User: The target is a PIN family toxin from a Lentisphaerota toxin-antitoxin system.

Target sequence: MRIVCDTNVLLSGLLFGGNCRTIIGLVSEGRIDGFTSTALVAELEGVLLRPKFGLGEDQIAAIIDLIRQTFLSVSPLETIVAVPDDPDDDAVLEAAVAAAADTVVSGDEHLLRLVEFRGIRILSPAALIAEVDDGGGTSGSS

Starting binder: MSAKERILAEFRRRLERSSDISEFRRIAEEEEEAFERVIAGLSPDERQRRFLDFFIALMKIIIAFHRRRRQ

Structure prediction before any mutation:
């Protein structure tokens, strides 16, 4: 499975845990192939710099380095305009096309309403985990 | 050695003993829960920041193991 995560999925997994953190873990273990782009990494860094998160510069640098080691960076060759009024959502689709991803992972309703884009599925974090559990074995051991 | 360092050293040792990549998530979740117990007495904001530092270190260990196993 080849995925691209939007910035909020990465942020949520890093700071709050839950399904988004599980997805980052699966990518780090090599069970899912994760991709990103310079634009998506720059967006994540910009969000992490916001004072409300209370992160030090060394923590932010460590996070960015971790993401670069966990996700393979691709260089989009195509500009996509598919989500009006949200160029950050277009950047996710651009990375997904360049990566030949089969799935975009997002909680954003604008992306999710597309259902798919050029054969690339758009799944919530919960929906992605449900597919991995089906394909990798049952989670109902108790 | 700090509680964080002890938990990360145990995590590394458990990964080295495991030959099954599917166990890495279970082992990681167990060590994450152990660290959550260590920081349980802190404020919600301080728990979040401390857990993040722990998570970054834990993820670096996983990535290093994944890279070695790919070779």
């Amino acid at each position: 499975m080849r995925i691209v995560c939007d910035t909020n999925v990465l942020l949520s997994g890093l700071l709050f845990g839950g399904n988004c953190r599980t997805i980052i873990g699966l990518v780090s273990e090599g069970r899912i192939d994760g991709f990103t782009s310079t634009a998506l990494v720059a967006e994540l860094e910009g969000v992490l710099l916001r004072p409300k998160f209370g992160l030090g510069e060394d923590q932010i640098a460590a996070i960015i380095d971790l993401i670069r080691q966990t996700f393979l960076s691709v260089s989009p060759l195509e500009t996509i305009v598919a989500v009006p009024d949200d160029p950050d959502d277009d950047a996710v689709l651009e990375a997904a096309v360049a990566a030949a991803a089969d799935t975009v992972v997002s909680g954003d309703e604008h992306l999710l309403r597309l259902v798919e884009f050029r054969g690339i599925r758009i799944l919530s974090p919960a929906a992605l985990i449900a597919e991995v559990d089906d394909g990798g074995g049952t989670s109902g051991s108790s | 050695m700090s509680a964080k360092e002890r938990i990360l050293a145990e995590f590394r040792r458990r990964l080295e003993r495991s030959s099954d990549i599917s166990e890495f998530r279970r082992i990681a979740e167990e060590e994450e829960e152990a660290f959550e117990r260590v920081i349980a007495g802190l404020s919600p904001d301080e728990r979040q920041r401390r857990f993040l530092d722990f998570f970054i270190a834990l993820m670096k260990i996983i990535i290093a193991f994944h890279r070695r196993r790919r070779q």

Model: All structures and binding outcomes here are computed predictions, not laboratory measurements.

User: The first trial changes the binder's third helix with Arg49Asn and His66Arg. Arg49 grazes target Gln59, while His66 rests on target Glu29 and Gly30, hydrogen-bonding to Glu29's backbone. Is the variant at least as good as the start?

Model: Yes, it is predicted to surpass it and becomes the reference, the best design so far. Asn49 hydrogen-bonds to target Gln59. Arg66 keeps the packing and bonds to the target backbone at Val27 and Ser28, probably helped by its longer reach. Either change could explain the gain.

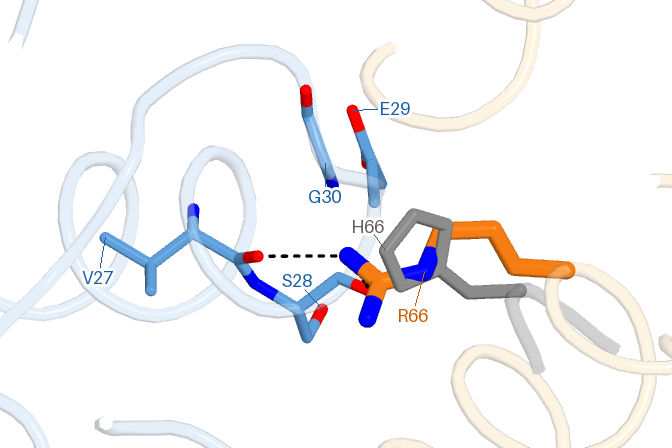
His66Arg near target Val27 through Gly30, with the old side chain gray, the new one orange and target residues blue. Throughout, dashed lines are the polar contacts of just the one model drawn; the text counts only contacts that most of the models share.

User: Next come Arg25Glu, Ile63Leu and Arg66Asp. Arg25, in helix 2, forms a salt bridge with target Glu29, Ile63 touches target Gln69 and Thr70, and Arg66 makes those backbone bonds. Is the target held more firmly?

Model: No, far less firmly in the prediction, with no reliable placement of the binder. Two acids replacing arginines near target Glu29 plausibly cause repulsion, though the three changes cannot be separated.

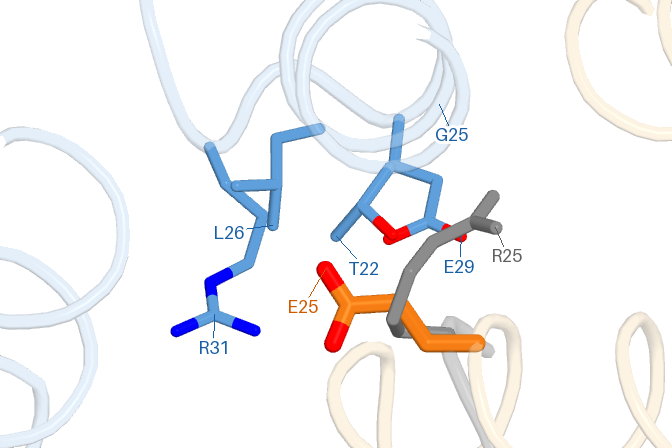
Arg25Glu near target Leu26, Glu29 and Arg31.

User: Ile21, in helix 2, lies against target Glu29. Does Ile21Glu gain or lose affinity?

Model: Neither; predicted affinity is about unchanged. Glu21 only brushes that glutamate, so the isoleucine's contact seems dispensable. The reference stays.

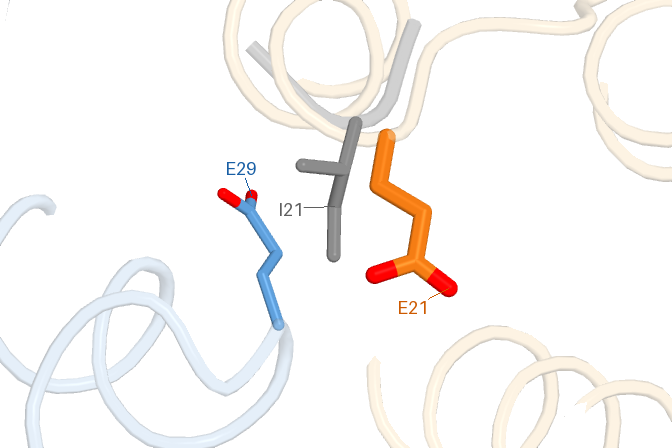
Ile21Glu beside target Glu29.

User: In helix 3, Gln48 skims target Leu15, Phe16 and Phe53, and Asp53 hydrogen-bonds to target Gln59. Do Gln48Glu and Asp53Ala strengthen binding?

Model: No, modelled binding weakens sharply, and no dependable pose emerges. Alanine cannot make the hydrogen bond, and glutamate brings charge toward a hydrophobic patch. Either could be costly.

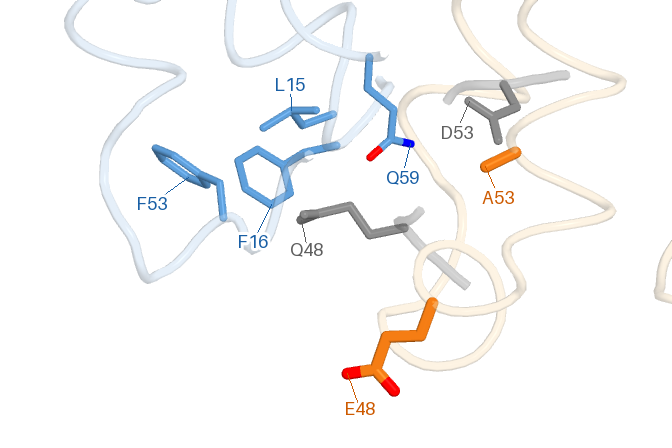
Gln48Glu and Asp53Ala laid onto the earlier pose, near target Leu15, Phe16, Phe53 and Gln59.

User: Ala34, in helix 2, has no steady target contact, while Ile63 meets target Gln69 and Thr70. Does Ala34Glu with Ile63Val reach the reference's level?

Model: Yes, it is predicted to match it, without replacing it. Glu34 stays off the interface, and Val63 touches target Ser28 and Gln69, so a smaller branched side chain apparently suffices.

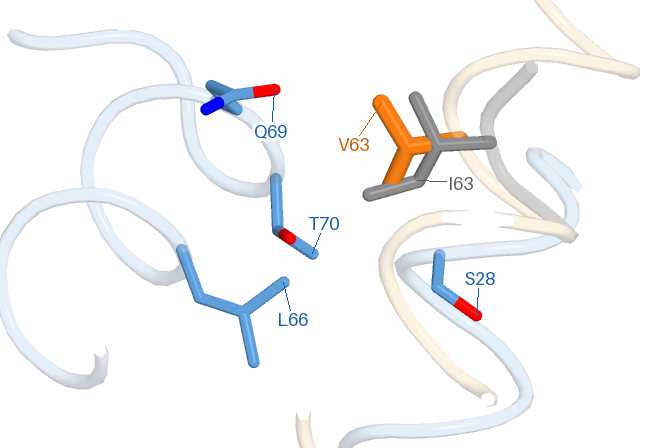
Ile63Val near target Ser28, Gln69 and Thr70.

User: Met59, midway along helix 3, nestles against target Ile24, Ser28 and Leu66. Does Met59Gln give a firmer hold?

Model: Yes, the predicted hold is firmer, and this becomes the reference. The binder's Gln59 gives up target Ile24 but still packs against Ser28 and Leu66, and it hydrogen-bonds to Ser28. An amide of similar length likely suits that serine's hydroxyl better than methionine does.

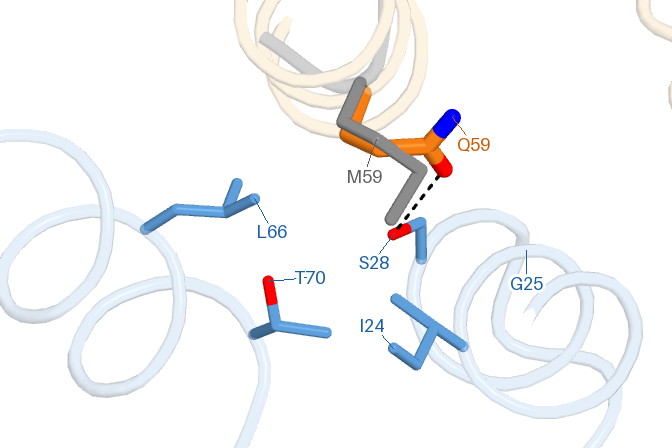
Met59Gln among target Ile24, Ser28 and Leu66.

User: Arg25 now touches target Thr22 and Leu26, makes a backbone hydrogen bond with Glu29, and pairs with Asp133, close to the like-charged Arg31. Asp53 bonds to target Gln59. How do Arg25Lys and Asp53Asn affect affinity?

Model: The variant loses predicted affinity. Asn53 keeps its bond, and Lys25 retains target Leu26 and Glu29 but loses Thr22 and the salt bridge. Arginine's broad tip may matter beyond its charge, though Asn53 could also contribute.

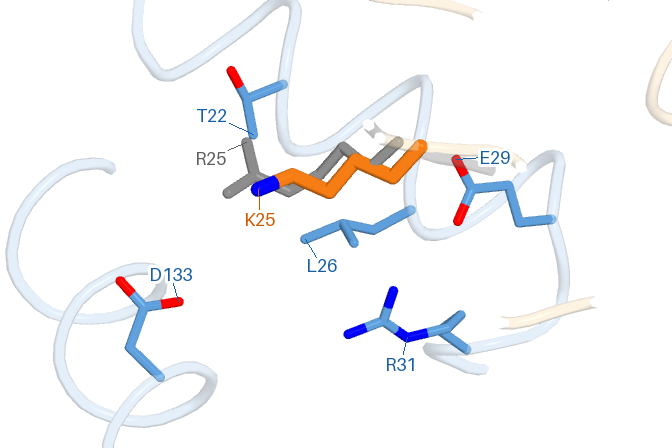
Arg25Lys near target Thr22, Leu26, Glu29 and Asp133.

User: Ser19, in the loop before helix 2, has no lasting target contact. Does Ser19Pro strengthen binding?

Model: No; computed binding matches the reference, which stays. Pro19 also lies off the interface, and the loop seems to accept its rigid ring. Binder Ile21 gains contact with target Glu29, without evident benefit.

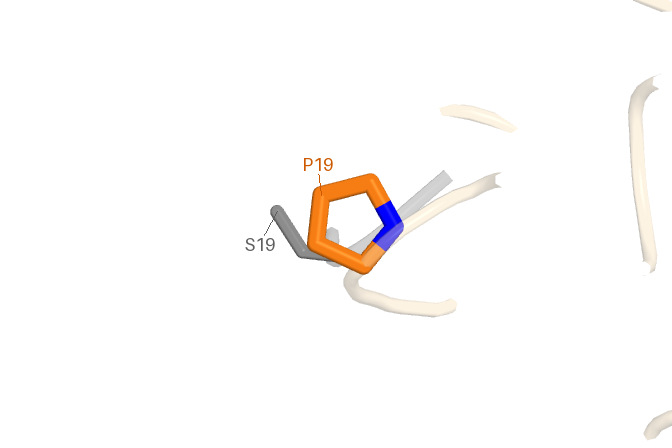
Ser19Pro, with no target residue close enough to draw.

User: Consider Arg25Ala, Phe51Lys and Ile63His. Arg25 has those same partners, Phe51 in helix 3 leans on target Arg21, and Ile63 meets target Ser28, Gln69 and Thr70. Does this variant measure up?

Model: No, it is predicted to fall short. His63 adds a hydrogen bond to target Thr70, but Ala25 loses the salt bridge and Lys51 scarcely reaches target Arg21, perhaps repelled by it. Contacts also shift along helix 2, so no single cause stands out.

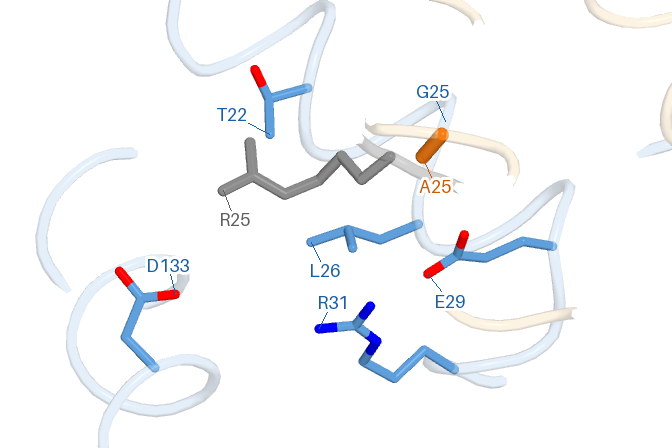
Arg25Ala near target Gly25, Glu29 and Asp133.

User: Lys60, in helix 3, forms a salt bridge with target Asp65. Is the target bound more firmly with Lys60Met?

Model: No, about as firmly in the model, so the reference stays. Met60 lies against target Leu66 and Gln69, and binder Arg67 gains a hydrogen bond to that glutamine. These contacts may offset the lost charge pair.

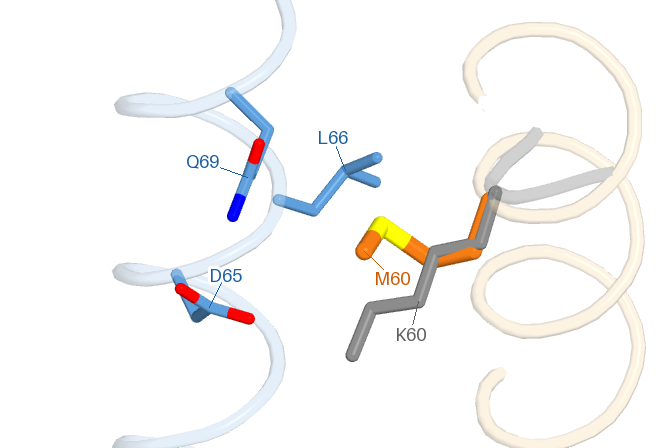
Lys60Met near target Asp65, Leu66 and Gln69.

User: Now Lys60Met comes with Ile62Thr and Ile63Val. Lys60 pairs with target Asp65, Ile62 touches target Ser28 and Glu29, and Ile63 touches target Ser28, Gln69 and Thr70. Does affinity rise or fall?

Model: Predicted affinity rises, and all three carry forward into the new reference. Met60 and Arg67 repeat their new contacts, Thr62 and Val63 keep the same partners, and binder Phe55 gains target Leu14. Threonine may suit its polar neighbors, but it is not isolated here, and the gain may need the combination.

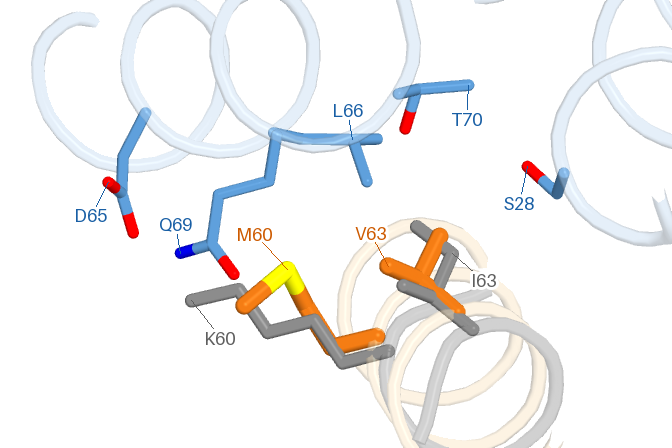
Ile63Val and Lys60Met near target Ser28, Leu66, Gln69 and Thr70.

User: Glu33, in helix 2, makes no regular target contact. Does Glu33Ala bring stronger binding?

Model: No; predicted binding stays level, and the reference is kept. Ala33 is also clear of the target, so this charge appears unnecessary.

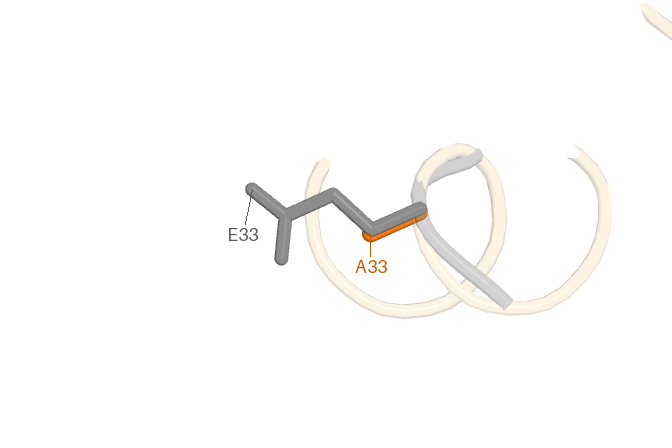
Glu33Ala, with no target residue near enough to show.

User: What about Phe24Leu, Glu32Tyr and Gln48Leu? In helix 2, Phe24 rests on target Glu29 and Glu32 grazes target Arg21, while Gln48 touches target Phe16. Is the variant at least as good?

Model: No, it is predicted to fall far short. Leu24 still meets target Glu29, Tyr32 has no steady partner, and Leu48 moves to target Leu15. These modest shifts do not explain so large a drop.

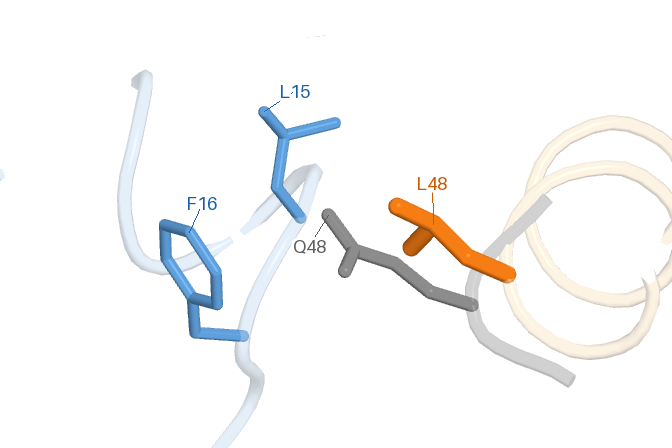
Gln48Leu beside target Leu15 and Phe16.

User: Ser22, early in helix 2, just brushes target Arg31. Does Ser22Ala tighten the hold?

Model: No, the modelled hold is just as firm, and the reference stands. Ala22 makes the same faint contact, suggesting the hydroxyl adds little. Binder Phe55 loses target Leu14 at no apparent cost.

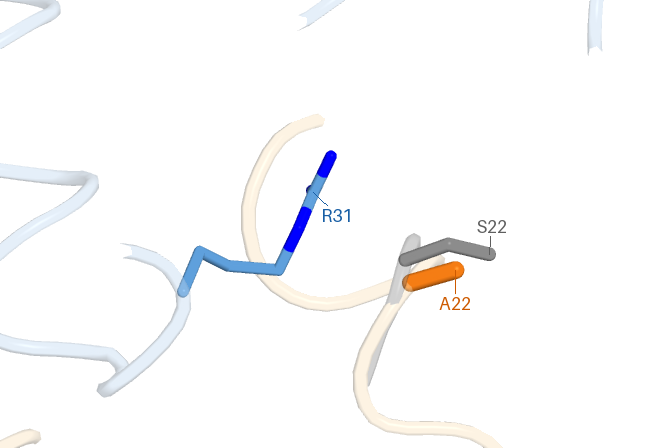
Ser22Ala near target Arg31.

User: Ile56, in helix 3, sits against target Ala62 and Ile63. Does Ile56Val gain or lose affinity?

Model: Neither, by prediction, so Ile56 stays. Val56 keeps target Ala62 and trades Ile63 for Leu66. This hydrophobic patch seems to accept either branched side chain.

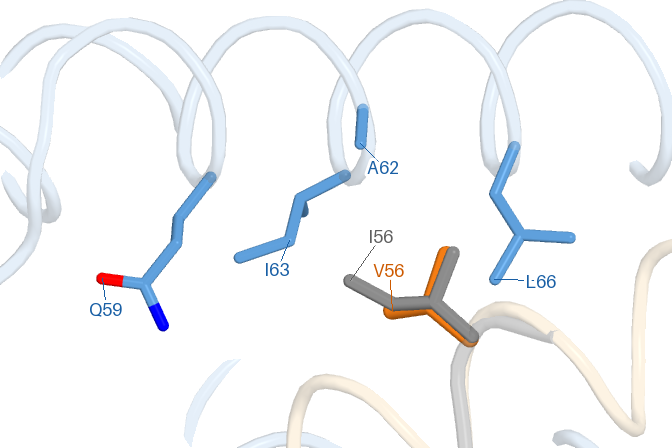
Ile56Val near target Ala62, Ile63 and Leu66.

User: Take Arg25Leu, Ile56Leu and Gln59Gly. Arg25 contacts target Leu26 and Glu29, Ile56 meets target Ala62 and Ile63, and the binder's Gln59 bonds to target Ser28. Is binding stronger?

Model: No, predicted binding is much weaker, with no trustworthy pose. Glycine removes the hydrogen-bonding side chain and may loosen the helix, while Leu25 lacks arginine's charge. The blame cannot be divided among the three.

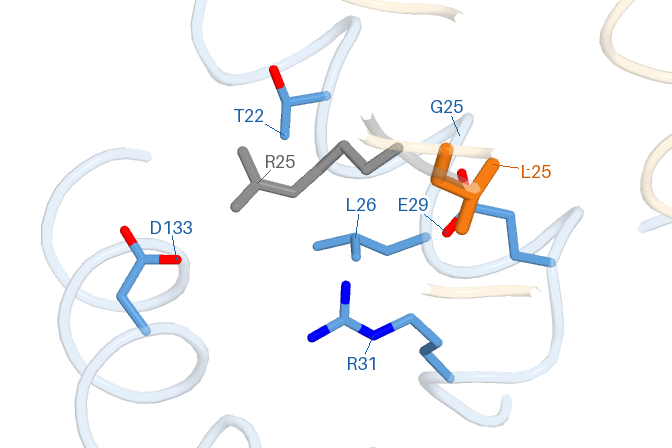
Arg25Leu laid onto the earlier pose, near target Leu26, Glu29 and Asp133.

User: Ala3, in helix 1, is off the interface, and Ile56 touches target Ala62 and Ile63. Does Ala3Leu with Ile56Val keep up with the reference?

Model: Yes, it is predicted to match it, and neither change is kept. Leu3 finds no partner, and Val56 again meets target Ala62 and Leu66. A new bond from binder Gln48 to the backbone of target Leu15 brings no clear gain.

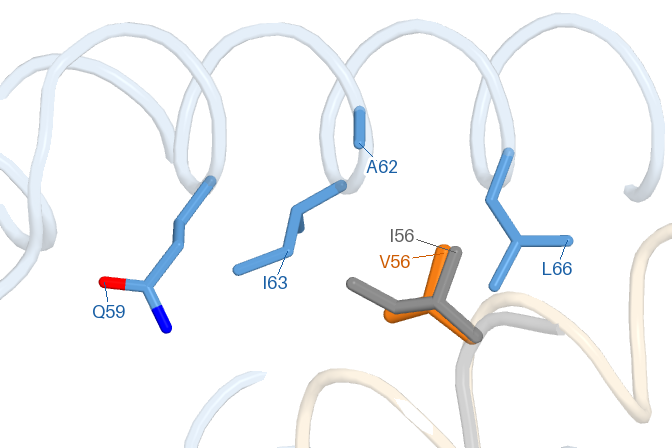
Ile56Val near target Ala62, Ile63 and Leu66.

User: Val38, in helix 2, has no steady target contact. Does Val38Ala leave the target more firmly bound?

Model: No, far less firmly in the prediction. Ala38 has no target contact either, yet binder Phe24 loses its packing on target Glu29, Arg25 its backbone bond there, and Phe55 its contact with target Leu14. Valine may help hold the binder's helices in position.

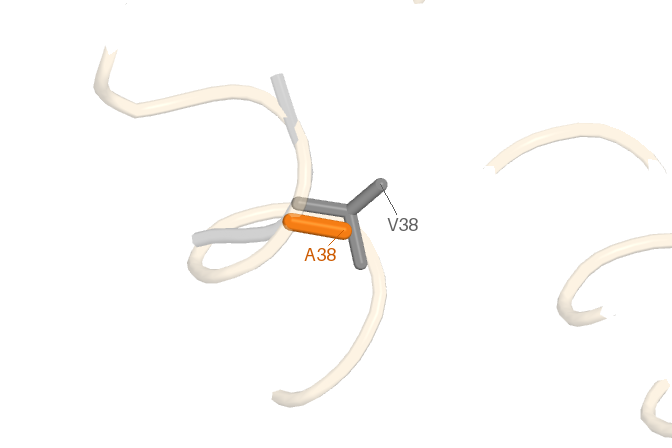
Val38Ala, with no target residue within drawing distance.

User: Ser18, in the loop before helix 2, also lacks a steady target contact. What does Ser18Ala do to affinity?

Model: It loses a great deal of predicted affinity. Ala18 stays off the target, but the same Phe24 and Arg25 contacts with target Glu29 disappear. The serine's hydroxyl may shape the loop that positions helix 2.

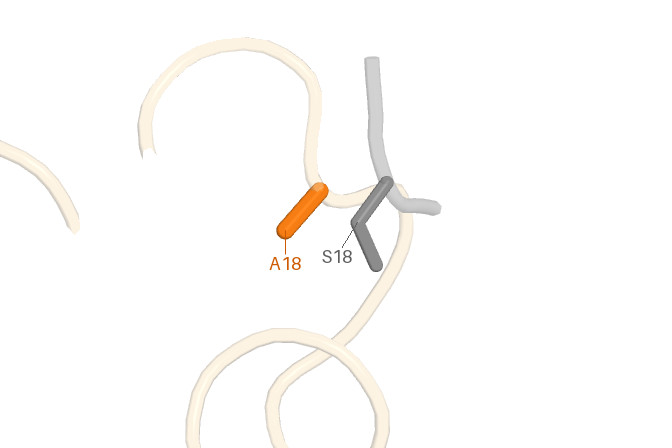
Ser18Ala, with the old binder laid onto the new pose and no target residue close enough to draw.

User: Which design is best overall?

Model: The one carrying Arg49Asn, Met59Gln, Lys60Met, Ile62Thr, Ile63Val and His66Arg. It is predicted to bind far better than the start, with a confidently modelled interface.

Its sequence: MSAKERILAEFRRRLERSSDISEFRRIAEEEEEAFERVIAGLSPDERQNRFLDFFIALQMITVAFRRRRRQ

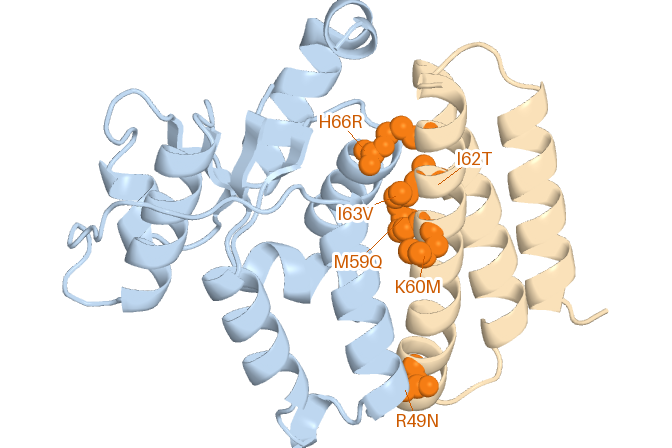
The whole final complex, with the target pale blue, the binder pale orange and the changed side chains as orange spheres.

User: What does this target want from a binder?

Model: The predictions favor an interface carried mainly by helix 3. Hydrophobic Leu52, Phe55 and Ile56 cover target Leu14, Leu15, Ile24, Ala62 and Ile63, with valine also tolerated at binder position 56. Phe51 lies on target Arg21, and Met60 on target Leu66 and Gln69. Small branched Thr62 and Val63 fit beside target Ser28.

Polar partners surround that packing. Binder Asn49 and Asp53 bond to target Gln59, Arg66 to the backbone of target Val27, and Arg67 to target Gln69. Glutamine at binder position 59, bonding to target Ser28, is the only change that improves predicted binding alone.

From helix 2, Phe24 and Arg25 hold target Glu29. Every variant replacing Arg25 fares worse, though each has other changes too. The predictions argue against acids at binder positions 25 and 66 and against stripping the polar side chains at 53 and 59, again on evidence from combined changes. They also favor keeping binder Ser18 and Val38, where alanine alone is very costly although neither steadily touches the target.